# Reading a minibinder's interface with YbeY

The surface this binder covers on the bacterial endoribonuclease YbeY spans several strands, one side of a helix and a long loop. It mixes nonpolar side chains with acidic ones, and a 79-residue minibinder lies across it.

The target sequence: MLEIDNQTPLESDFLLLEKIANVLAPTQIIELVLVSDETIREINKDLRGCDYATDVLSFPLEAIPHTPLGSVVINAPLAQTNALKLGHSLENEIALLFIHGVLHLLGYDHEKDKGEQRQKESELIKAFNLPLSLIERTQD

The starting binder: MQARVILPDGTQKRGLLVGAKNMVLTIYIKKDDAEFMRKAAHVGEIAKIANEKYLEHIFKAKILSVTDNVVELKIIEIQ

Predicted structure:
């Protein structure tokens, strides 16, 4: 189940993200928070010591009654800019960032794996009929 | 999780639950509310933490620390 808190003026259809969440975490709640550049920069600085507006942050939570699996925080203005720059829809860019964020909630760690997260992202891009050009985006 | 932090004096502020480990909650408070929270929240006091969307789901938690934009609390009861 997906719970969305959109703190931006962005308007989008989130039905695809709900389907992704149901496949990846069928018995758990995932929270998605859409925020501005300034908000995610502040969070990144205050919690991670990184003073820049990143594209996505993930906050996994240990299982406690009434808590979600975790929260995925997406920089909506940056997603819009990148979607335009890379020639795909905002919905597809958000979907890519969401997939990346949810895999982190599930314990994937691209810094310590041997490409396992990238492989899973590619599989999900194909499974949800997302543009295959997104696979090239994930290989960085 | 969007959370409502309810202090013993009745003050309520929104926060983002960014960590939960060993029954300790870590809640991020936006910059505009952080100074108020630092003045109003006291270590050792019992606060209520609610899901902002489902206010009947309440944790009673003891405040362990209040630093800048972060409140850490130990869960003592789940409702």
């Amino acid at each position: 189940m997906l719970e969305i808190d959109n703190q931006t003026p962005l308007e989008s259809d989130f039905l695809l993200l709900e389907k992704i969440a149901n496949v990846l975490a069928p018995t758990q709640i995932i929270e998605l928070v859409l925020v501005s550049d300034e908000t995610i920069r502040e969070i990144n600085k205050d919690l991670r010591g990184c003073d820049y507006a990143t594209d996505v942050l993930s906050f996994p939570l240990e299982a406690i009654p009434h808590t979600p699996l975790g929260s995925v925080v997406i920089n909506a203005p940056l997603a819009q800019t990148n979607a335009l720059k890379l020639g795909h829809s905002l919905e597809n860019e958000i979907a890519l960032l969401f997939i990346h964020g949810v895999l982190h909630l599930l314990g994937y760690d691209h810094e310590k794996d041997k490409g396992e997260q990238r492989q899973k992202e590619s599989e999900l891009i194909k499974a949800f009929n997302l543009p295959l050009s997104l696979i090239e985006r994930t290989q960085d | 999780m969007q959370a409502r932090v309810i202090l013993p004096d009745g003050t309520q502020k929104r926060g983002l639950l960014v960590g939960a480990k060993n029954m300790v909650l870590t809640i991020y408070i936006k910059k505009d509310d952080a100074e108020f929270m630092r003045k109003a929240a006291h270590v050792g006091e019992i606060a209520k933490i609610a899901n902002e969307k489902y206010l009947e789901h309440i944790f009673k938690a003891k405040i362990l620390s209040v630093t800048d934009n972060v409140v850490e609390l130990k869960i003592i009861e789940i409702q």

Every effect described here comes from comparing the interfaces of computed structures, and nothing is measured. Each variant makes substitutions in the working design, meaning the best binder so far, and is judged against it. Only an improvement is carried forward.

## M1F+L16I+I75T

Binder Met1 hydrogen-bonds through its backbone to target Glu31 and Ser71 and touches Pro68. Binder Leu16 grazes the target's strands, and Ile75 rests on target Ile64. With M1F+L16I+I75T, is predicted binding tightened or loosened?

Loosened greatly, by the look of it. Phe1 reaches target Thr67 but loses the Ser71 bond, Ile16 meets target Val33, and Thr75 has no steady partner. Losing nonpolar contact with the loop may matter, though the three effects cannot be separated.

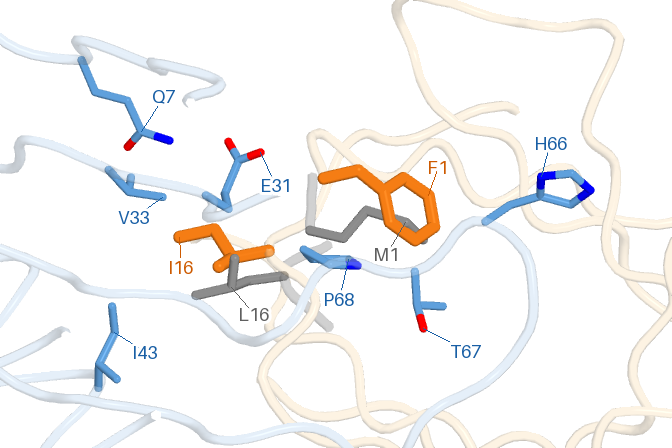
M1F and L16I near target Glu31, Val33, Thr67 and Pro68, with old side chains gray, new ones orange and target residues blue. Dashes in these pictures mark polar contacts in a single prediction; the description keeps to bonds found in a majority of the models.

## Q2N

Binder Gln2 lies against target Asp5, and its backbone bonds to target Glu31. So if we introduce Q2N, does predicted binding go down?

No, it holds about steady. The shorter Asn2 touches target Glu31 and bonds to Ser71, while binder Met1 changes partners. The rearrangement seems an even trade.

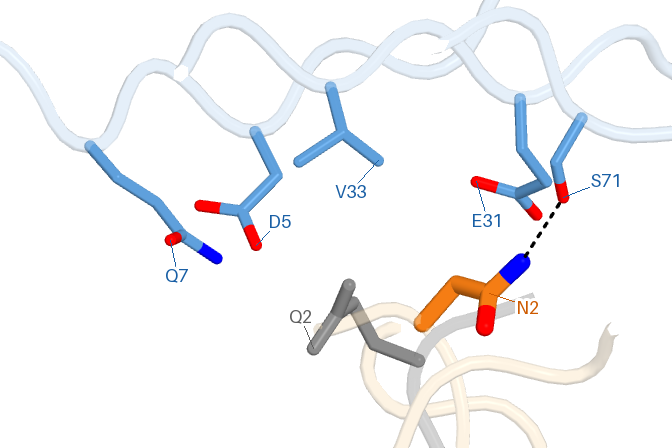
Q2N beside target Asp5, Glu31 and Ser71.

## K30R

Binder Lys30 sits in a loop with no lasting target contact. Which better describes the K30R variant in prediction: a stronger binder than the working design, or a weaker one?

Neither; it is expected to bind about equally. Arg30 keeps the positive charge and likewise finds no partner, which probably explains the tie.

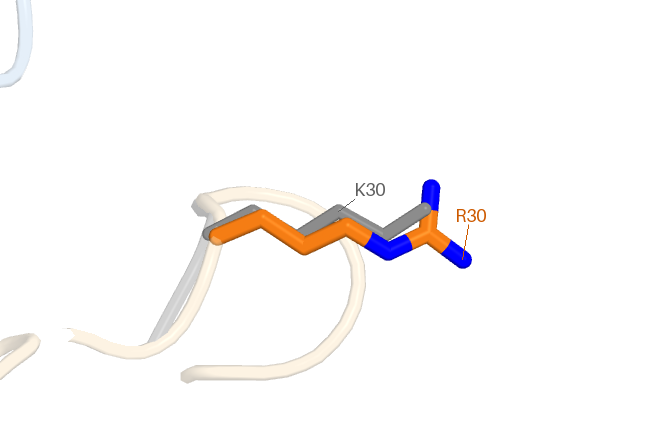
K30R, with no target residue close enough to draw.

## K21Y+N22E+K53T

Binder Lys21 leans on target Glu62, to which the backbone of binder Asn22 also bonds. Binder Lys53 brushes target Glu3. Is K21Y+N22E+K53T harmful or helpful to modelled binding?

Neither, apparently. Tyr21 still meets target Glu62, Glu22 lets go, and Thr53 bonds to target Glu3. Gain and loss may cancel.

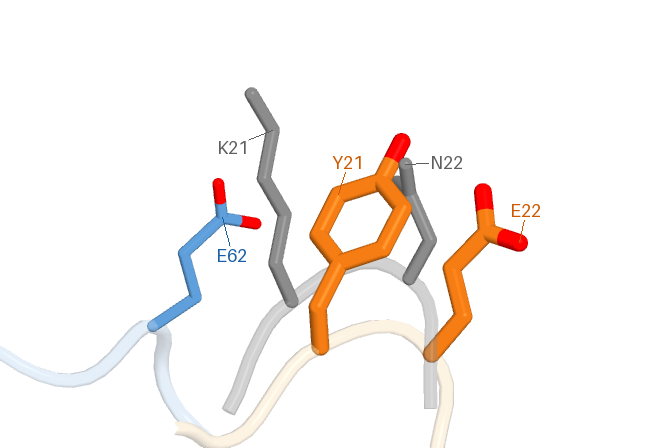
K21Y and N22E beside target Glu62.

## I78N

Ile78, in the binder's last strand, rests against Pro65 in the target's loop. True or false: I78N is predicted to cost the binder some of its binding.

True, predicted binding is lost. Asn78 makes no steady contact, and binder Met1 also loses its original partners. A polar amide is probably a poor match for proline's nonpolar ring.

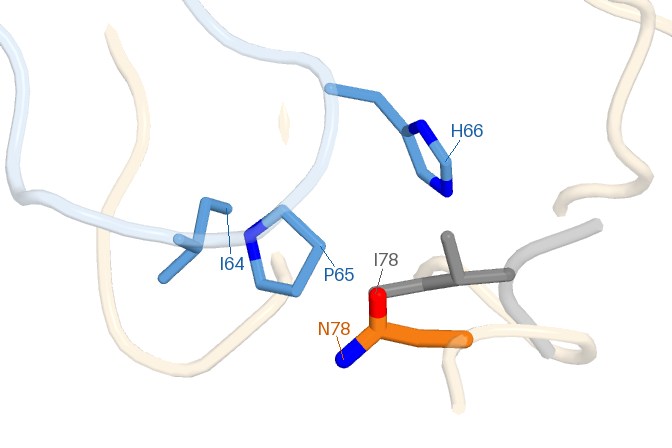
I78N near target Ile64, Pro65 and His66.

## V18W

Val18, on the binder's second strand, nestles against target Leu47 and Phe59. Does the V18W variant retain less predicted affinity than the working design?

Yes, far less. Trp18 keeps those partners and adds target Ile43, so the contacts alone do not explain the loss. Its double ring may be too bulky to sit comfortably here.

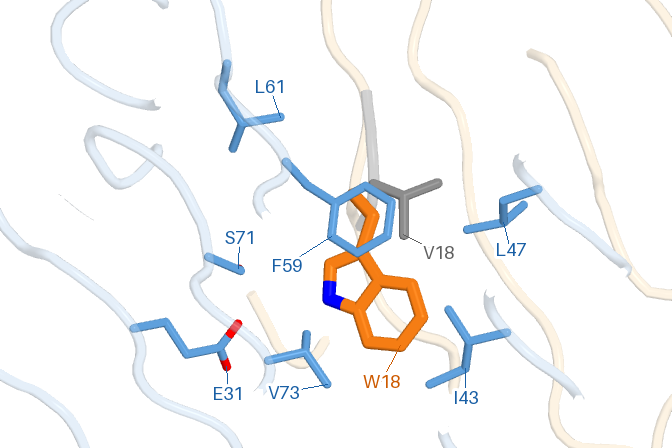
V18W among target Ile43, Leu47 and Phe59.

## V18E

The same valine, against target Leu47 and Phe59, now becomes glutamate. With V18E, is modelled binding tightened or loosened?

Loosened, it seems. Glu18 keeps only target Phe59, and binder Ala20 loses its hold on target Leu61 and Glu62. The likely cost is drawing a charge out of water into a nonpolar patch.

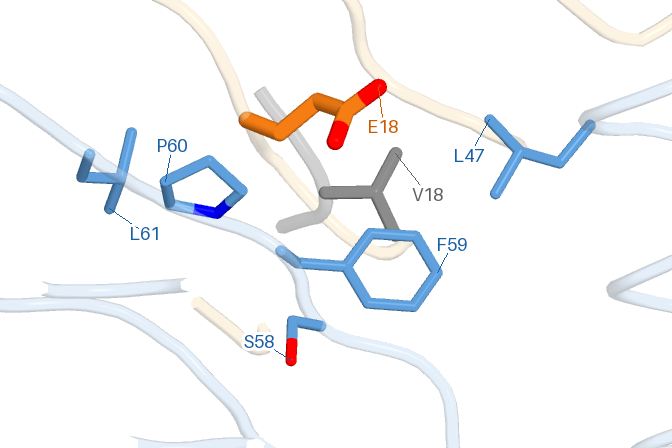
V18E near target Leu47, Phe59 and Leu61.

## V18F

Phenylalanine puts a single aromatic ring where binder Val18 meets target Leu47 and Phe59. If we introduce V18F, does computed binding go down?

No, it stays about level. Phe18 also reaches target Ile43, Ser71 and Val73, while binder Tyr28 moves its hydrogen bond from target Asp46 to Glu42. This ring apparently fits, but touching more of the target brings no net gain.

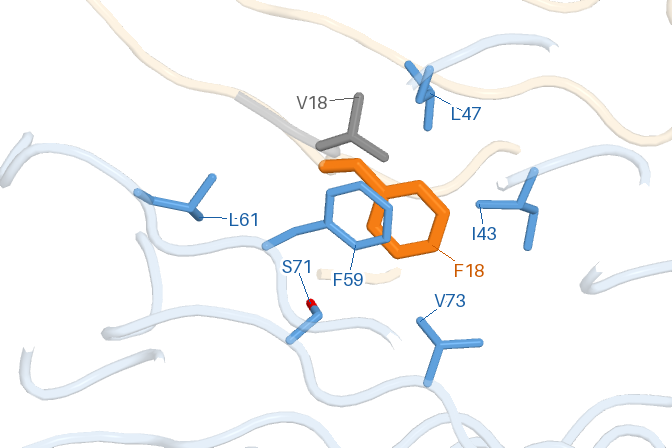
V18F among target Ile43, Leu47, Phe59, Ser71 and Val73.

## L16R+A20D+N22Q

Binder Leu16 skims target Glu31, Ser71 and Val73. Binder Ala20 touches target Leu61 and pairs backbone to backbone with Glu62, which binder Asn22 also bonds to. Is the L16R+A20D+N22Q variant predicted to be a stronger binder or a weaker one?

A far weaker one. The binder can no longer be placed reliably on the target, so there are no contacts to read. New charges beside nonpolar target residues are a plausible cause, but no single substitution can be blamed.

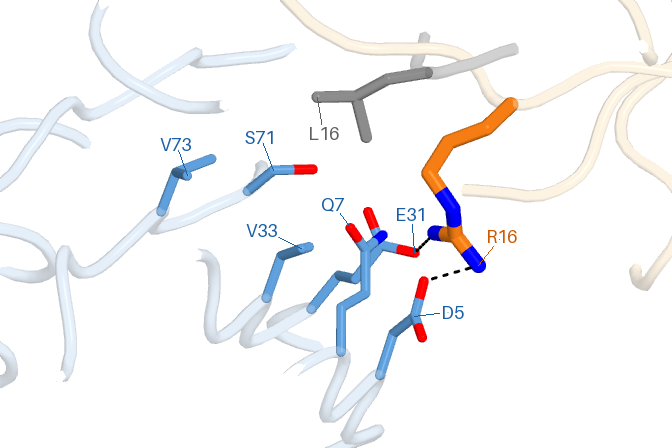
L16R with target Glu31, Val33, Ser71 and Val73.

## V18A

Alanine trims binder Val18, still against target Leu47 and Phe59, to a methyl side chain. Is V18A harmful or helpful to predicted binding?

Helpful, apparently, and this variant becomes the working design. Ala18 touches only target Phe59, but binder Leu16 now settles on target Val73, and the backbone of binder Met1 switches to target Asp5. A smaller side chain may let the strand seat better.

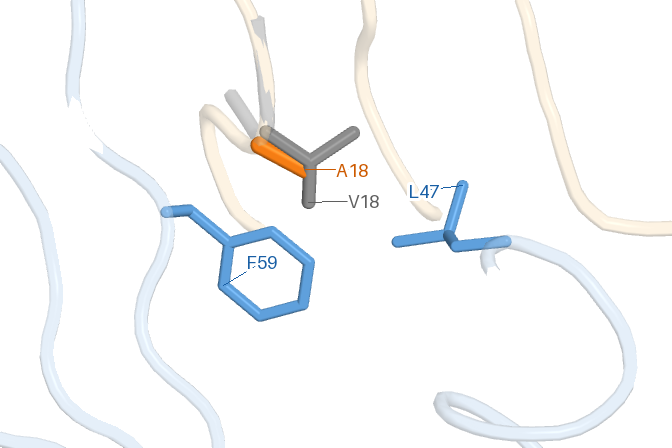
V18A beside target Leu47 and Phe59.

## Q2N+F59M+N69T

In the new working design, binder Gln2 touches target Glu31, binder Phe59 lies on target His66 and Thr67, and binder Asn69 meets target Asp46. True or false: Q2N+F59M+N69T would cost some modelled binding.

False; the prediction is a gain, and all three substitutions are carried forward. Asn2 bonds to target Glu3 and Glu31, Met59 keeps target Thr67, and Thr69 bonds to target Asp46. Hydrogen bonds to these acids may be the benefit. Q2N alone was neutral in the starting design, and the credit here belongs to the set.

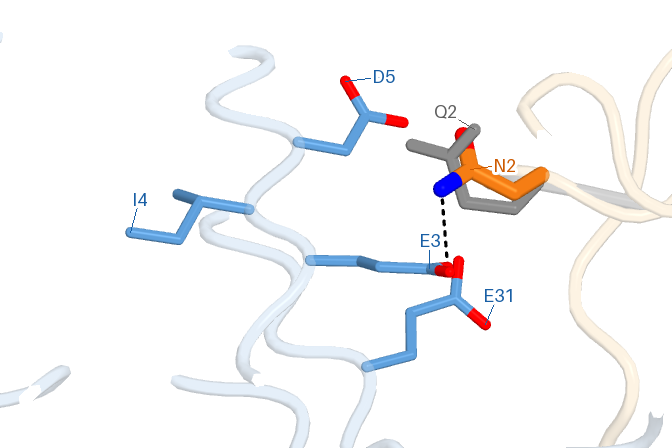
Q2N near target Glu3, Asp5 and Glu31.

## M1S+A20I+M59S

Binder Met1 now rests on target Val33, Ala20 on target Leu61, and Met59 on target Thr67. Does the M1S+A20I+M59S variant retain less computed affinity than the working design?

Yes, it retains less. Ile20 adds target Ile64 and Thr67, but Ser1 keeps only the backbone bond to target Asp5, and Ser59 loses steady contact. Giving up the methionines' packing may outweigh the gain, or isoleucine may itself fit poorly.

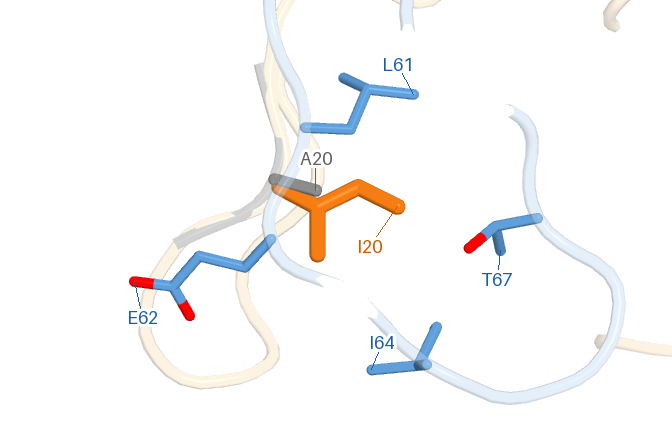
A20I beside target Leu61, Glu62, Ile64 and Thr67.

## L16Q

Binder Leu16 now lies against target Phe59 and Val73. With L16Q, is binding expected to tighten or loosen?

To loosen, and by a lot. No dependable arrangement of the complex emerges. Glutamine is near leucine in size but polar, so this lone substitution suggests that the interface relies on nonpolar packing here.

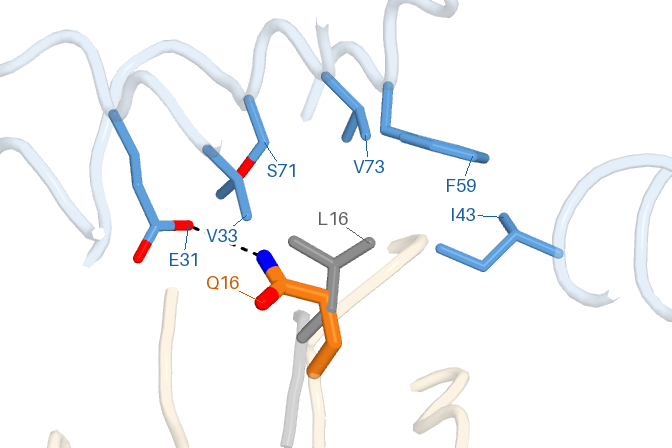
L16Q with target Val33, Phe59 and Val73.

## A18F+N22D+V70T

Binder Ala18 touches target Phe59, the backbone of binder Asn22 bonds to target Glu62, and binder Val70 sits on target Leu47. So if we introduce A18F+N22D+V70T, does predicted binding go down?

Yes, it drops sharply. Phe18 gains target Leu47, but Asp22 and Thr70 only graze their partners, and binder Leu16 leaves target Val73. The ring may undo the seating that alanine allowed, and Asp22 may be repelled by target Glu62. Phenylalanine matched valine earlier, so it need not explain the whole loss.

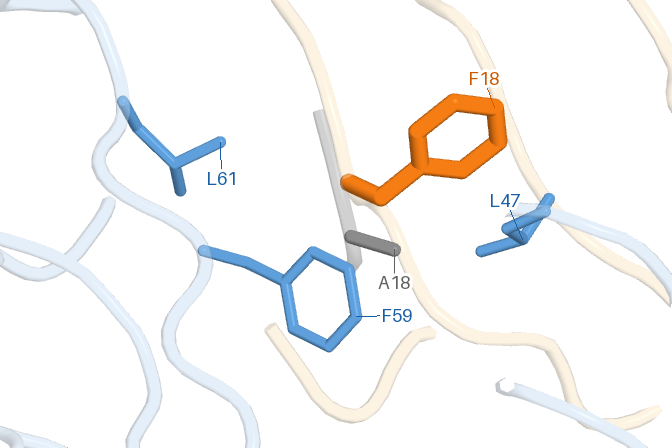
A18F near target Leu47, Phe59 and Leu61.

## K30R in a new setting

Binder Lys30, formerly without a partner, now hydrogen-bonds to target Gln7. Is the K30R variant modelled as stronger or weaker than the working design?

Neither; it comes out about the same. Arg30 keeps that bond, suggesting that either long, basic side chain can supply it.

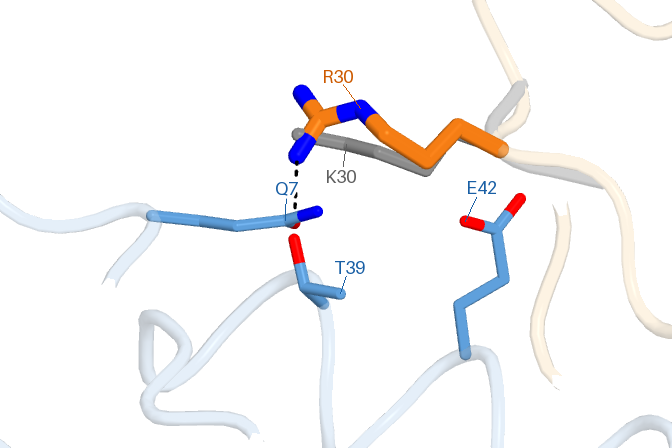
K30R near target Gln7, Thr39 and Glu42.

## N2H

Binder Asn2 bonds to target Glu3 and, through its backbone, to target Glu31. Is N2H harmful or helpful in prediction?

Apparently neither. His2 lies along target Glu3, Ile4 and Asp5 and bonds to Glu31. Broader packing may make up for the lost hydrogen bond to target Glu3.

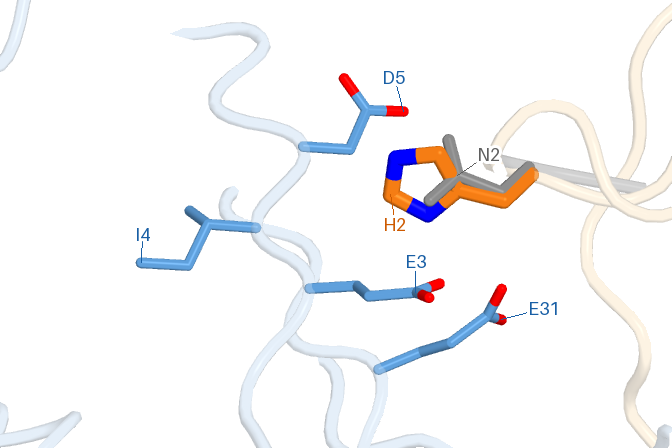
N2H alongside target Glu3, Ile4, Asp5 and Glu31.

## L17F

Leu17, on the binder's second strand, touches Leu61 and Thr67 in the target's loop. True or false: L17F is expected to cost some binding.

False; it gains predicted binding and joins the working design. Phe17 keeps those partners, adds target Pro68, and makes backbone bonds to target Glu31 and Ser71. Binder Leu16 and Ala18 extend their contacts too, although binder Arg14 loses its salt bridge to target Asp5. The ring probably fills the space against the loop better and steadies the strand.

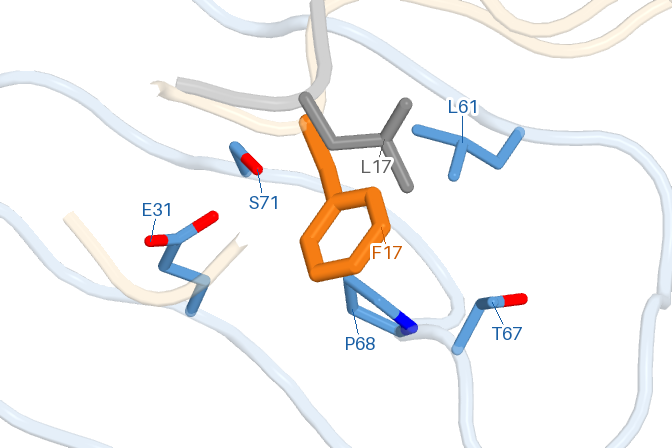
L17F among target Glu31, Leu61, Thr67, Pro68 and Ser71.

## M1Y+F17S+Y54K

Binder Met1 touches target Val33, Phe17 lies against the target's loop, and binder Tyr54 rests on target Ile29 and His66. Does the M1Y+F17S+Y54K variant retain less predicted affinity than the working design?

Yes, much less. Tyr1 adds target Gln7, but Ser17 keeps only a backbone bond to target Ser71, and Lys54 merely brushes the target's own Met1. Removing the rings at binder positions 17 and 54 is the likely cost, though their shares are unknown.

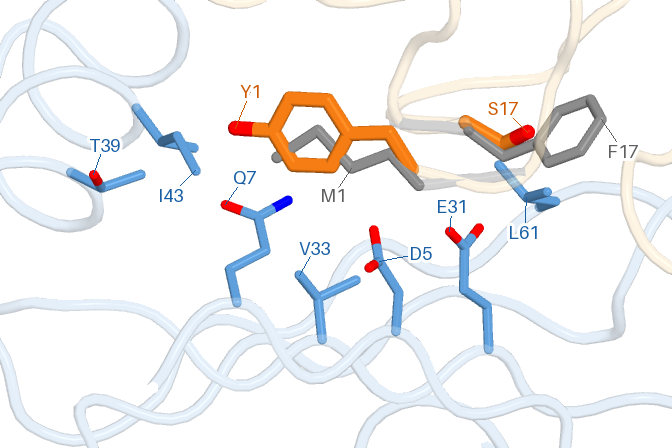
F17S and M1Y near target Asp5, Gln7, Glu31, Val33 and Leu61.

## What YbeY asks of a binder

The best design carries Q2N+L17F+V18A+F59M+N69T. It is predicted to bind far better than the start, with a confidently modelled interface.

Its sequence: MNARVILPDGTQKRGLFAGAKNMVLTIYIKKDDAEFMRKAAHVGEIAKIANEKYLEHIMKAKILSVTDTVVELKIIEIQ

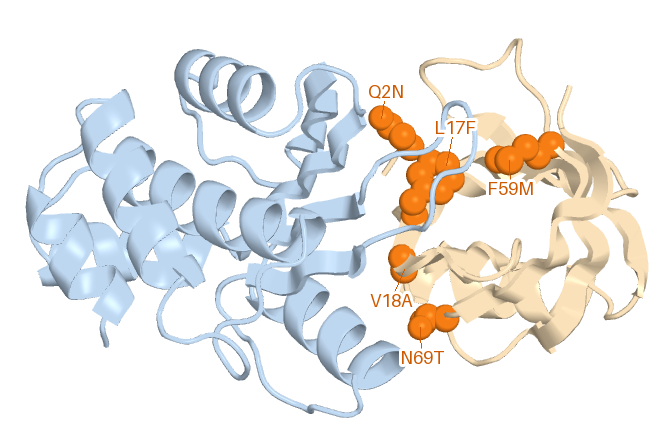
The final complex, with the target pale blue, the binder pale orange and side chains that differ from the start as orange spheres.

The predictions favor an interface built on the binder's second strand. Position 16 suits leucine, against target Phe59, Ser71 and Val73. Position 17 suits phenylalanine, against target Leu61, Thr67 and Pro68. Position 18, facing target Leu47 and Phe59, does best with a small nonpolar residue, alanine. Farther along, binder Ala20 pairs its backbone with target Glu62.

Around that strand, the predictions favor neutral hydrogen-bonding side chains facing the target's acids, as with Asn2 at target Glu3 and Thr69 at target Asp46, though these improve the design only as part of a set with Met59. They also favor keeping nonpolar or aromatic residues toward the target's loop. The evidence is direct for binder Ile78 in the starting design, and comes only from combined substitutions for Tyr54, Met59 and Ile75. Binder position 2 also accepts histidine, and position 30 takes lysine or arginine.

The predictions argue against a polar residue at binder position 16, tryptophan or glutamate at 18, and replacing loop-facing hydrophobic groups with small polar ones. They favor a side chain that fits its patch over one that simply touches more of the target.